Researcher: The target is a DUF1508 domain-containing protein from Oceanospirillales, possibly just one domain of it, and the binder is a nanobody aimed at a largely helical surface and the strand beside it. Numbering is sequential along each chain, not by an antibody scheme.

The target sequence is: MPFTFEISPAEQGLQHFRLLDGQGNTLILGGEYETKELTESVIQKVRVGSMMSQFIAKCATPDGGMFFVIKDESGTVLAKSELFENEMDFNNTLHKVRESACIAQISYS

The starting nanobody is: EVQLVESGGGLVQAGESLRLSCAASGSISSFLLSGWYRQPPGKQREGVAAITRAGFSKYAESVKGRFAISKANAKNTVYLQMNSLRPEDTAVYYCKVVLNNREYWGQGTQVTVSS

Modeller: Every structure and every verdict on binding here is computed, and none is measured.

Researcher: What about L33N+S57H+Y59F? Binder Leu33 in CDR1 rests against target Arg47, while Ser57 and Tyr59 in CDR2 only graze target Met51 and Glu99, respectively.

Modeller: This mutant is predicted to bind far more weakly than the start, and has no reliable pose. Losing leucine's hydrophobic contact may matter, but the three mutations cannot be separated.

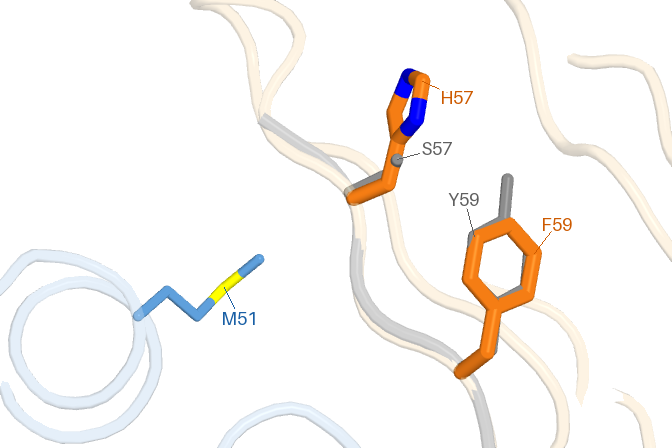
Binder mutations S57H and Y59F near target Met51, with old side chains gray, new ones orange and target residues blue. The close-ups each come from a single predicted structure, whose polar contacts are dashed; the description keeps to bonds found in a majority of the models.

Researcher: And F56Y+S57I+E103Y? Binder Phe56 in CDR2 lies against target Met52, and Ser57 skims target Met51. Binder Glu103 in CDR3 hydrogen-bonds to target Gln44 and forms a salt bridge with target Arg47.

Modeller: The modelled interface deteriorates sharply, leaving the placement uncertain. Tyrosine cannot replace glutamate's charge, which is one plausible cause among the three.

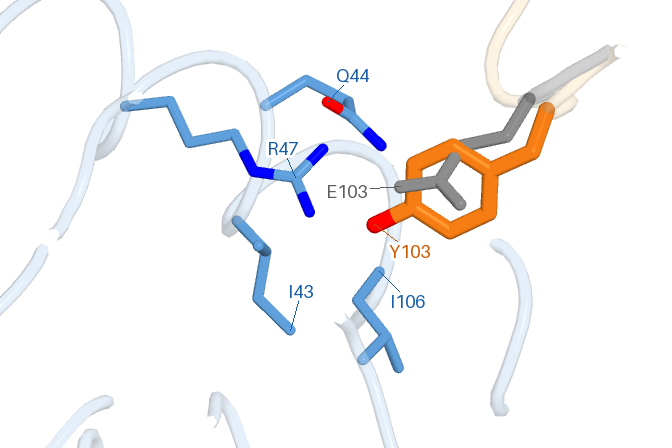
Binder E103Y with target Ile43, Gln44, Arg47 and Ile106.

Researcher: What does V98I do? Binder Val98 in CDR3 packs against target Gln44.

Modeller: It ranks about level with the start, which remains the running best. Isoleucine meets the same glutamine, so the extra carbon seems to fit without adding anything.

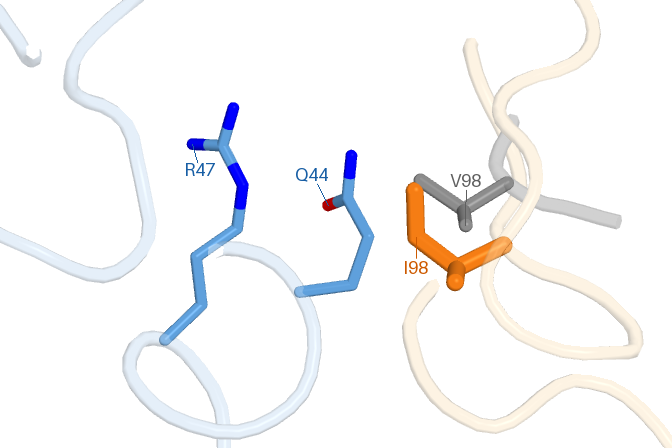
Binder V98I beside target Gln44 and Arg47.

Researcher: How about F56A, which removes the binder ring lying on target Met52?

Modeller: Predicted binding is much worse, and no dependable pose emerges. As a lone mutation, it shows that the starting design relies on Phe56. Aromatic rings pack well against methionine, and alanine is probably too short to reach.

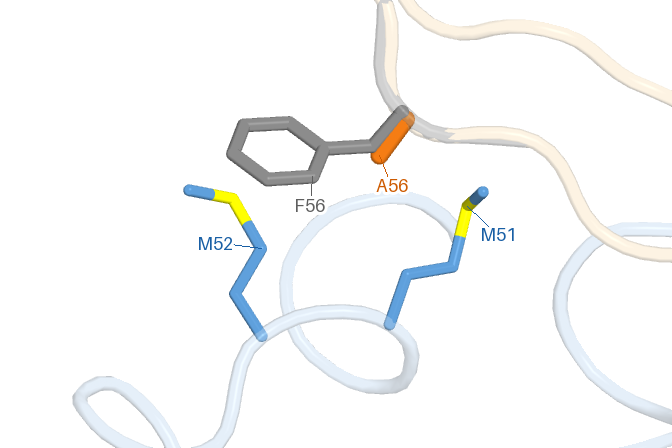
Binder F56A near target Met51 and Met52.

Researcher: Consider T52K+S57L+K96S. Binder Thr52 in CDR2 contacts target Met51, which Ser57 also brushes. Binder Lys96 in CDR3 sits near the like charge of target Arg47.

Modeller: The mutant ranks far lower, with no convincing docking. Any relief from removing that repulsion is not enough. A long, charged lysine may fit poorly against the methionine, though it isn't tested alone.

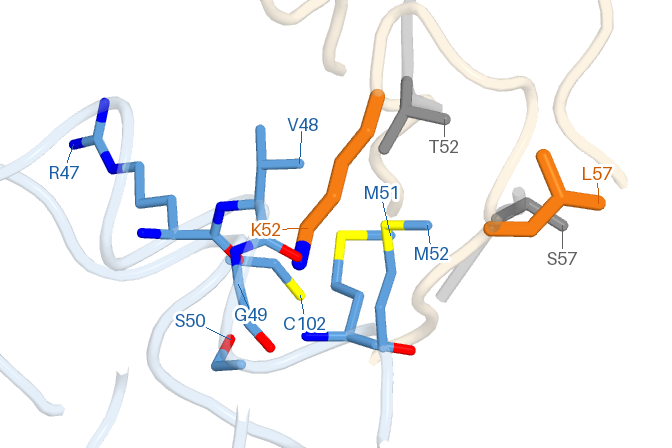
Binder T52K and S57L beside the target stretch from Arg47 to Met52, and Cys102.

Researcher: What happens with L33M+F56L+K96R? Binder Leu33 touches target Arg47, binder Lys96 is close to that arginine, and binder Phe56 covers target Met52.

Modeller: Here the prediction is for much weaker binding, without a settled pose. Each mutation keeps its broad chemical class, so shape may matter. Losing the Phe56 ring would fit the alanine result, but the other two could contribute.

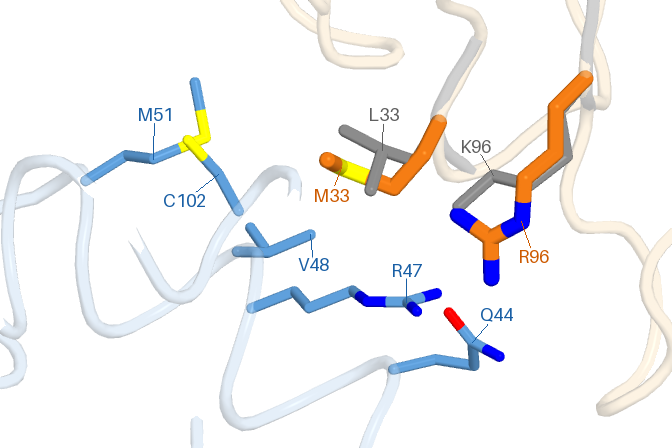
Binder L33M and K96R with target Gln44, Arg47, Val48, Met51 and Cys102.

Researcher: And L32N+T52Y+N101H? Binder Leu32 in CDR1 contacts target Gln44 and Val48, Thr52 meets target Met51, and Asn101 in CDR3 meets target Ser41.

Modeller: It falls far below the start in the ranking, and cannot be placed with confidence. Tyrosine might crowd the space that threonine fills, but that is only a guess.

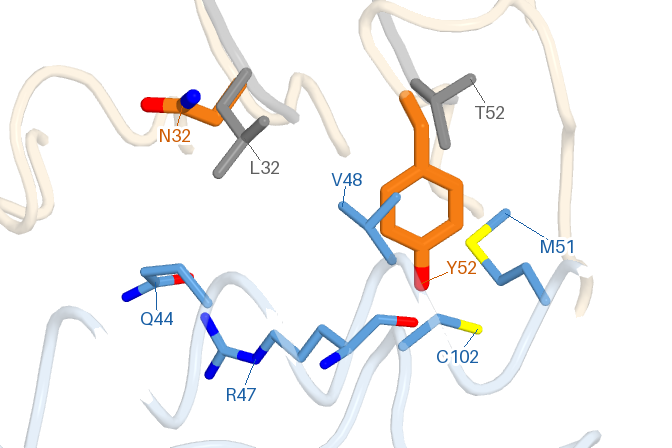
Binder T52Y and L32N with target Gln44, Arg47, Val48, Met51 and Cys102.

Researcher: What about N101Q alone, lengthening the binder amide that rests on target Ser41?

Modeller: The modelled interface deteriorates greatly, and the pose becomes unreliable. Position 101 is evidently sensitive, though the contacts don't explain why one methylene costs so much.

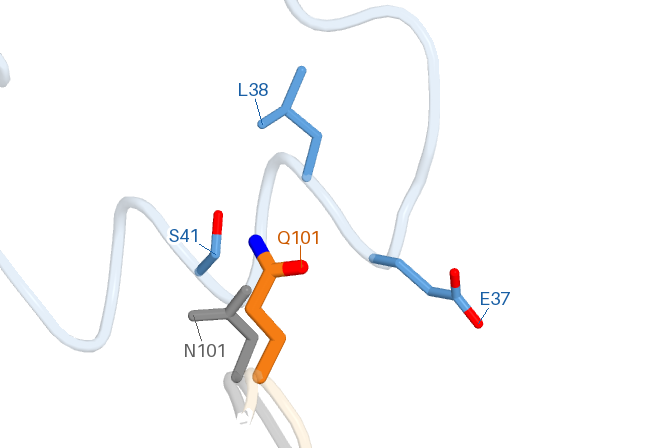
Binder N101Q near target Glu37, Leu38 and Ser41.

Researcher: Take A54E+K58R+N101W. In CDR2, binder Ala54 has no consistent partner, while Lys58 lies against target Met51 and Cys102 and forms a salt bridge with target Glu99. Binder Asn101 touches target Ser41.

Modeller: This mutant is predicted to bind far more tightly and becomes the running best. Binder Trp101 spreads over target Ser41, Gln44, Lys45 and Val48. Binder Arg58 keeps the salt bridge and the Cys102 contact, and hydrogen-bonds to the backbone of target Arg98 despite their like charges. Binder Glu54 just reaches target Met52. Two packing contacts fade: binder Leu32 with target Val48, and binder Phe56 with target Met52. The broad indole and the added hydrogen bond probably outweigh those losses, but neither is isolated.

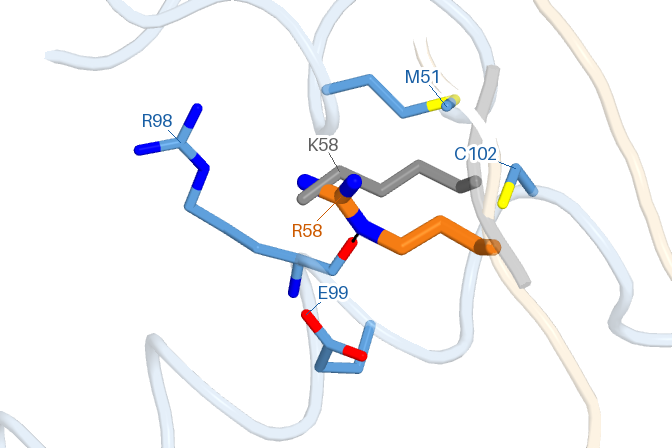
Binder K58R with target Met51, Arg98, Glu99 and Cys102.

Researcher: From there, what of A50G+R58N+W101I? Binder Ala50 in CDR2 touches target Cys102, Arg58 holds target Glu99 and the Arg98 backbone, and Trp101 covers the helix from target Ser41 to Val48.

Modeller: Predicted binding is far worse, with no trustworthy pose. All three side chains shrink, presumably giving up both the salt bridge and much of the packing.

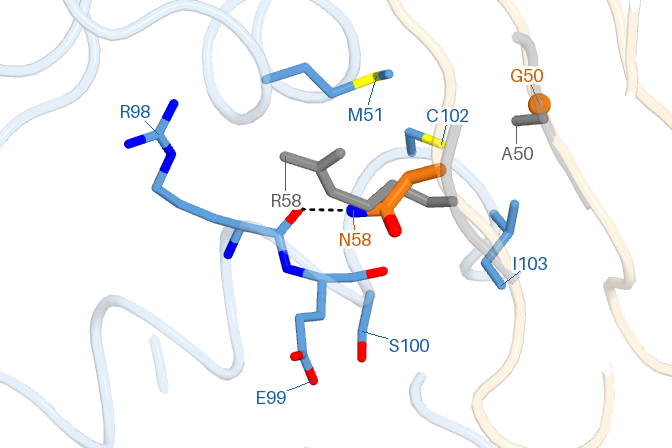
Binder R58N and A50G with target Met51, Arg98, Glu99, Ser100, Cys102 and Ile103.

Researcher: How does L32N+T52N+V98I fare? Binder Leu32 now only grazes target Val48, Thr52 sits on target Met51, and Val98 on target Gln44.

Modeller: The modelled interface improves, and all three carry forward into the running best. Each new residue keeps its predecessor's partner. Binder Leu33 shifts from target Arg47 to Met51, and binder Ala50 loosens from target Cys102. A subtle repacking may be responsible, but the contacts single out no mutation, and V98I alone was neutral in the starting design.

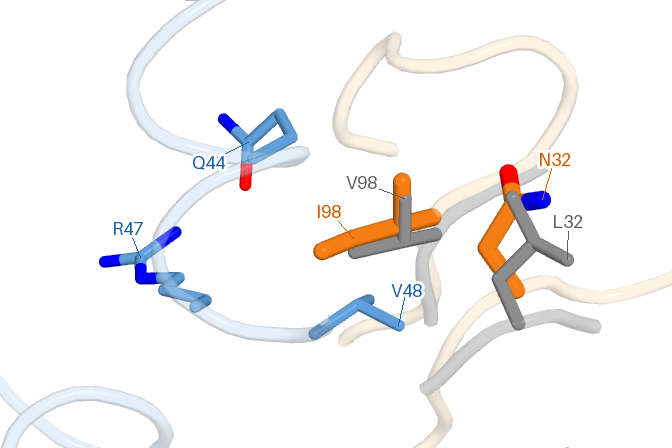
Binder V98I and L32N near target Gln44, Arg47 and Val48.

Researcher: And L33I+A50G+R58G? Binder Leu33 rests on target Met51, and Ala50 skims target Cys102 and Ile103. Binder Arg58 engages target Arg98, Glu99 and Cys102.

Modeller: That ranks far lower and yields no credible pose. Stripping away the arginine side chain is a likely cause, though two new glycines could also loosen CDR2.

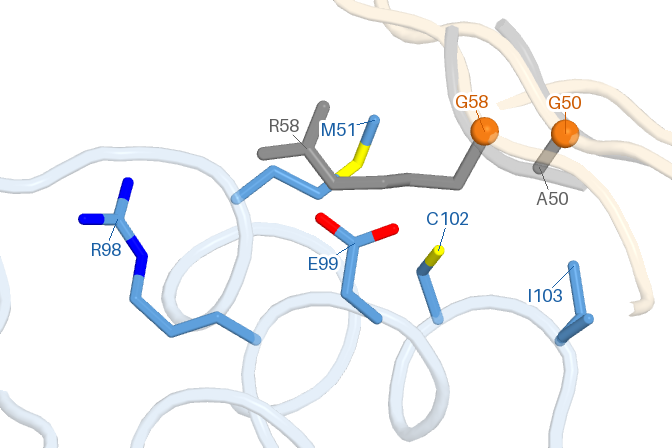
Binder R58G and A50G with target Met51, Arg98, Glu99, Cys102 and Ile103.

Researcher: What does R58Q do by itself, at the binder residue that pairs with target Glu99 and bonds to the target Arg98 backbone?

Modeller: The mutant is predicted to bind much more weakly, and its placement is unresolved. Glutamine can donate hydrogen bonds but is shorter and neutral. This position seems to need a long, positive side chain, consistent with the asparagine and glycine mutants.

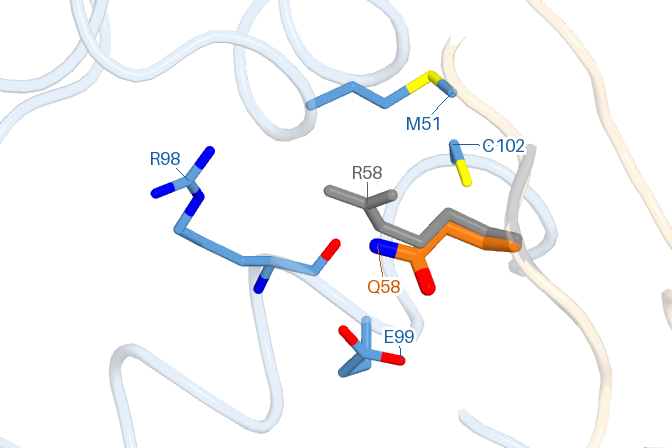
Binder R58Q with target Met51, Arg98, Glu99 and Cys102.

Researcher: What about N32E? Binder Asn32 makes only a glancing contact with target Val48.

Modeller: It is predicted to bind better and becomes the running best. Glu32 still only brushes the valine. Elsewhere, binder Leu33 regains target Arg47, and framework Arg45 recovers a backbone hydrogen bond to target Gln105. Negative charge may suit a helix bearing target Lys45 and Arg47, but no new salt bridge appears, so the effect may be indirect.

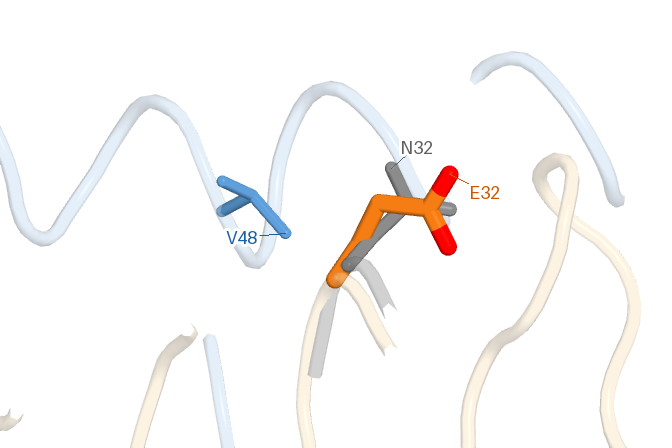
Binder N32E beside target Val48.

Researcher: Consider N52L+I98Y+E103Q. Binder Asn52 contacts target Met51, and Ile98 contacts target Gln44. Binder Glu103 packs against and hydrogen-bonds to that glutamine, and pairs with target Arg47.

Modeller: The modelled interface deteriorates severely, with no firm pose. Neutralising Glu103 removes its salt bridge, and the larger tyrosine may crowd the helix. Their shares are unknown, as is the leucine's.

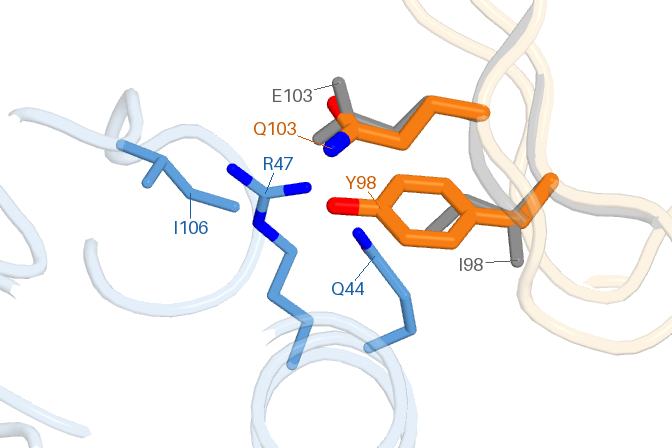
Binder E103Q and I98Y with target Gln44, Arg47 and Ile106.

Researcher: And F56S+S57T+W101F? Binder Phe56 is back against target Met52, Ser57 grazes target Met51, and Trp101 spans target Ser41, Gln44, Lys45 and Val48.

Modeller: This mutant ranks far below the running best. Binder Ser56 only skims target Met51, and Thr57 has no lasting contact. Binder Phe101 keeps target Lys45 and Val48 and reaches Glu73, but leaves Ser41 and Gln44. Framework Tyr37 and Arg45 lose their hydrogen bonds to target Ile103 and Gln105, and binder Glu54 parts from target Met52. Losses this widespread suggest that the nanobody shifts when both aromatic side chains are cut down.

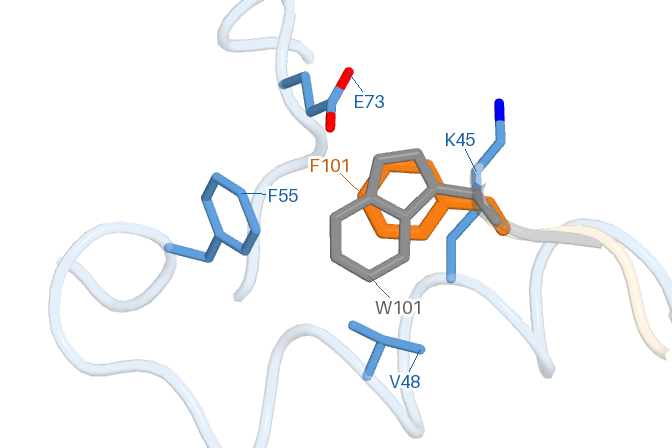
Binder W101F with target Lys45, Val48, Phe55 and Glu73.

Researcher: Which design is best overall?

Modeller: The one carrying L32E+T52N+A54E+K58R+V98I+N101W. It ranks far higher than the start, and its predicted interface is confident.

Its sequence is: EVQLVESGGGLVQAGESLRLSCAASGSISSFELSGWYRQPPGKQREGVAAINREGFSRYAESVKGRFAISKANAKNTVYLQMNSLRPEDTAVYYCKVILNWREYWGQGTQVTVSS

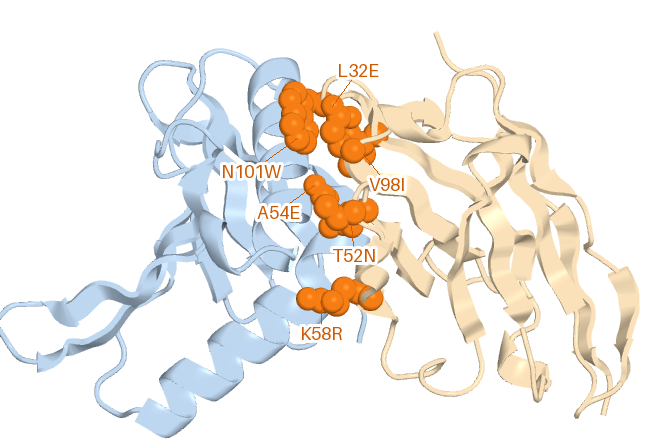
The whole final complex, with the target pale blue, the binder pale orange and side chains that differ from the start as orange spheres.

Researcher: So what does this target want from a binder?

Modeller: The predictions favor a long, positive side chain at binder position 58, with arginine reaching target Glu99 and the Arg98 backbone, and phenylalanine at 56 against target Met52. Single mutations support both. They also favor tryptophan at binder 101 across target Ser41, Gln44, Lys45 and Val48, and glutamate at binder 103 facing target Gln44 and Arg47, though that evidence comes from combined mutations.

Around these, the best model has binder Leu33 on target Arg47, Met51 and Cys102, a compact polar residue at binder 52 on target Met51, and an aliphatic one at binder 98 on target Gln44. At the binder's peripheral position 32, glutamate is preferred to asparagine. The framework contributes too: Tyr37 and Arg45 hydrogen-bond to target Ile103 and Gln105, and Lys64 pairs with target Glu99.

The predictions argue against neutralising binder position 58, trimming the rings at 56 and 101, or putting glutamine at 101. More tentatively, they disfavor removing the charge at 103 or adding bulk at 52.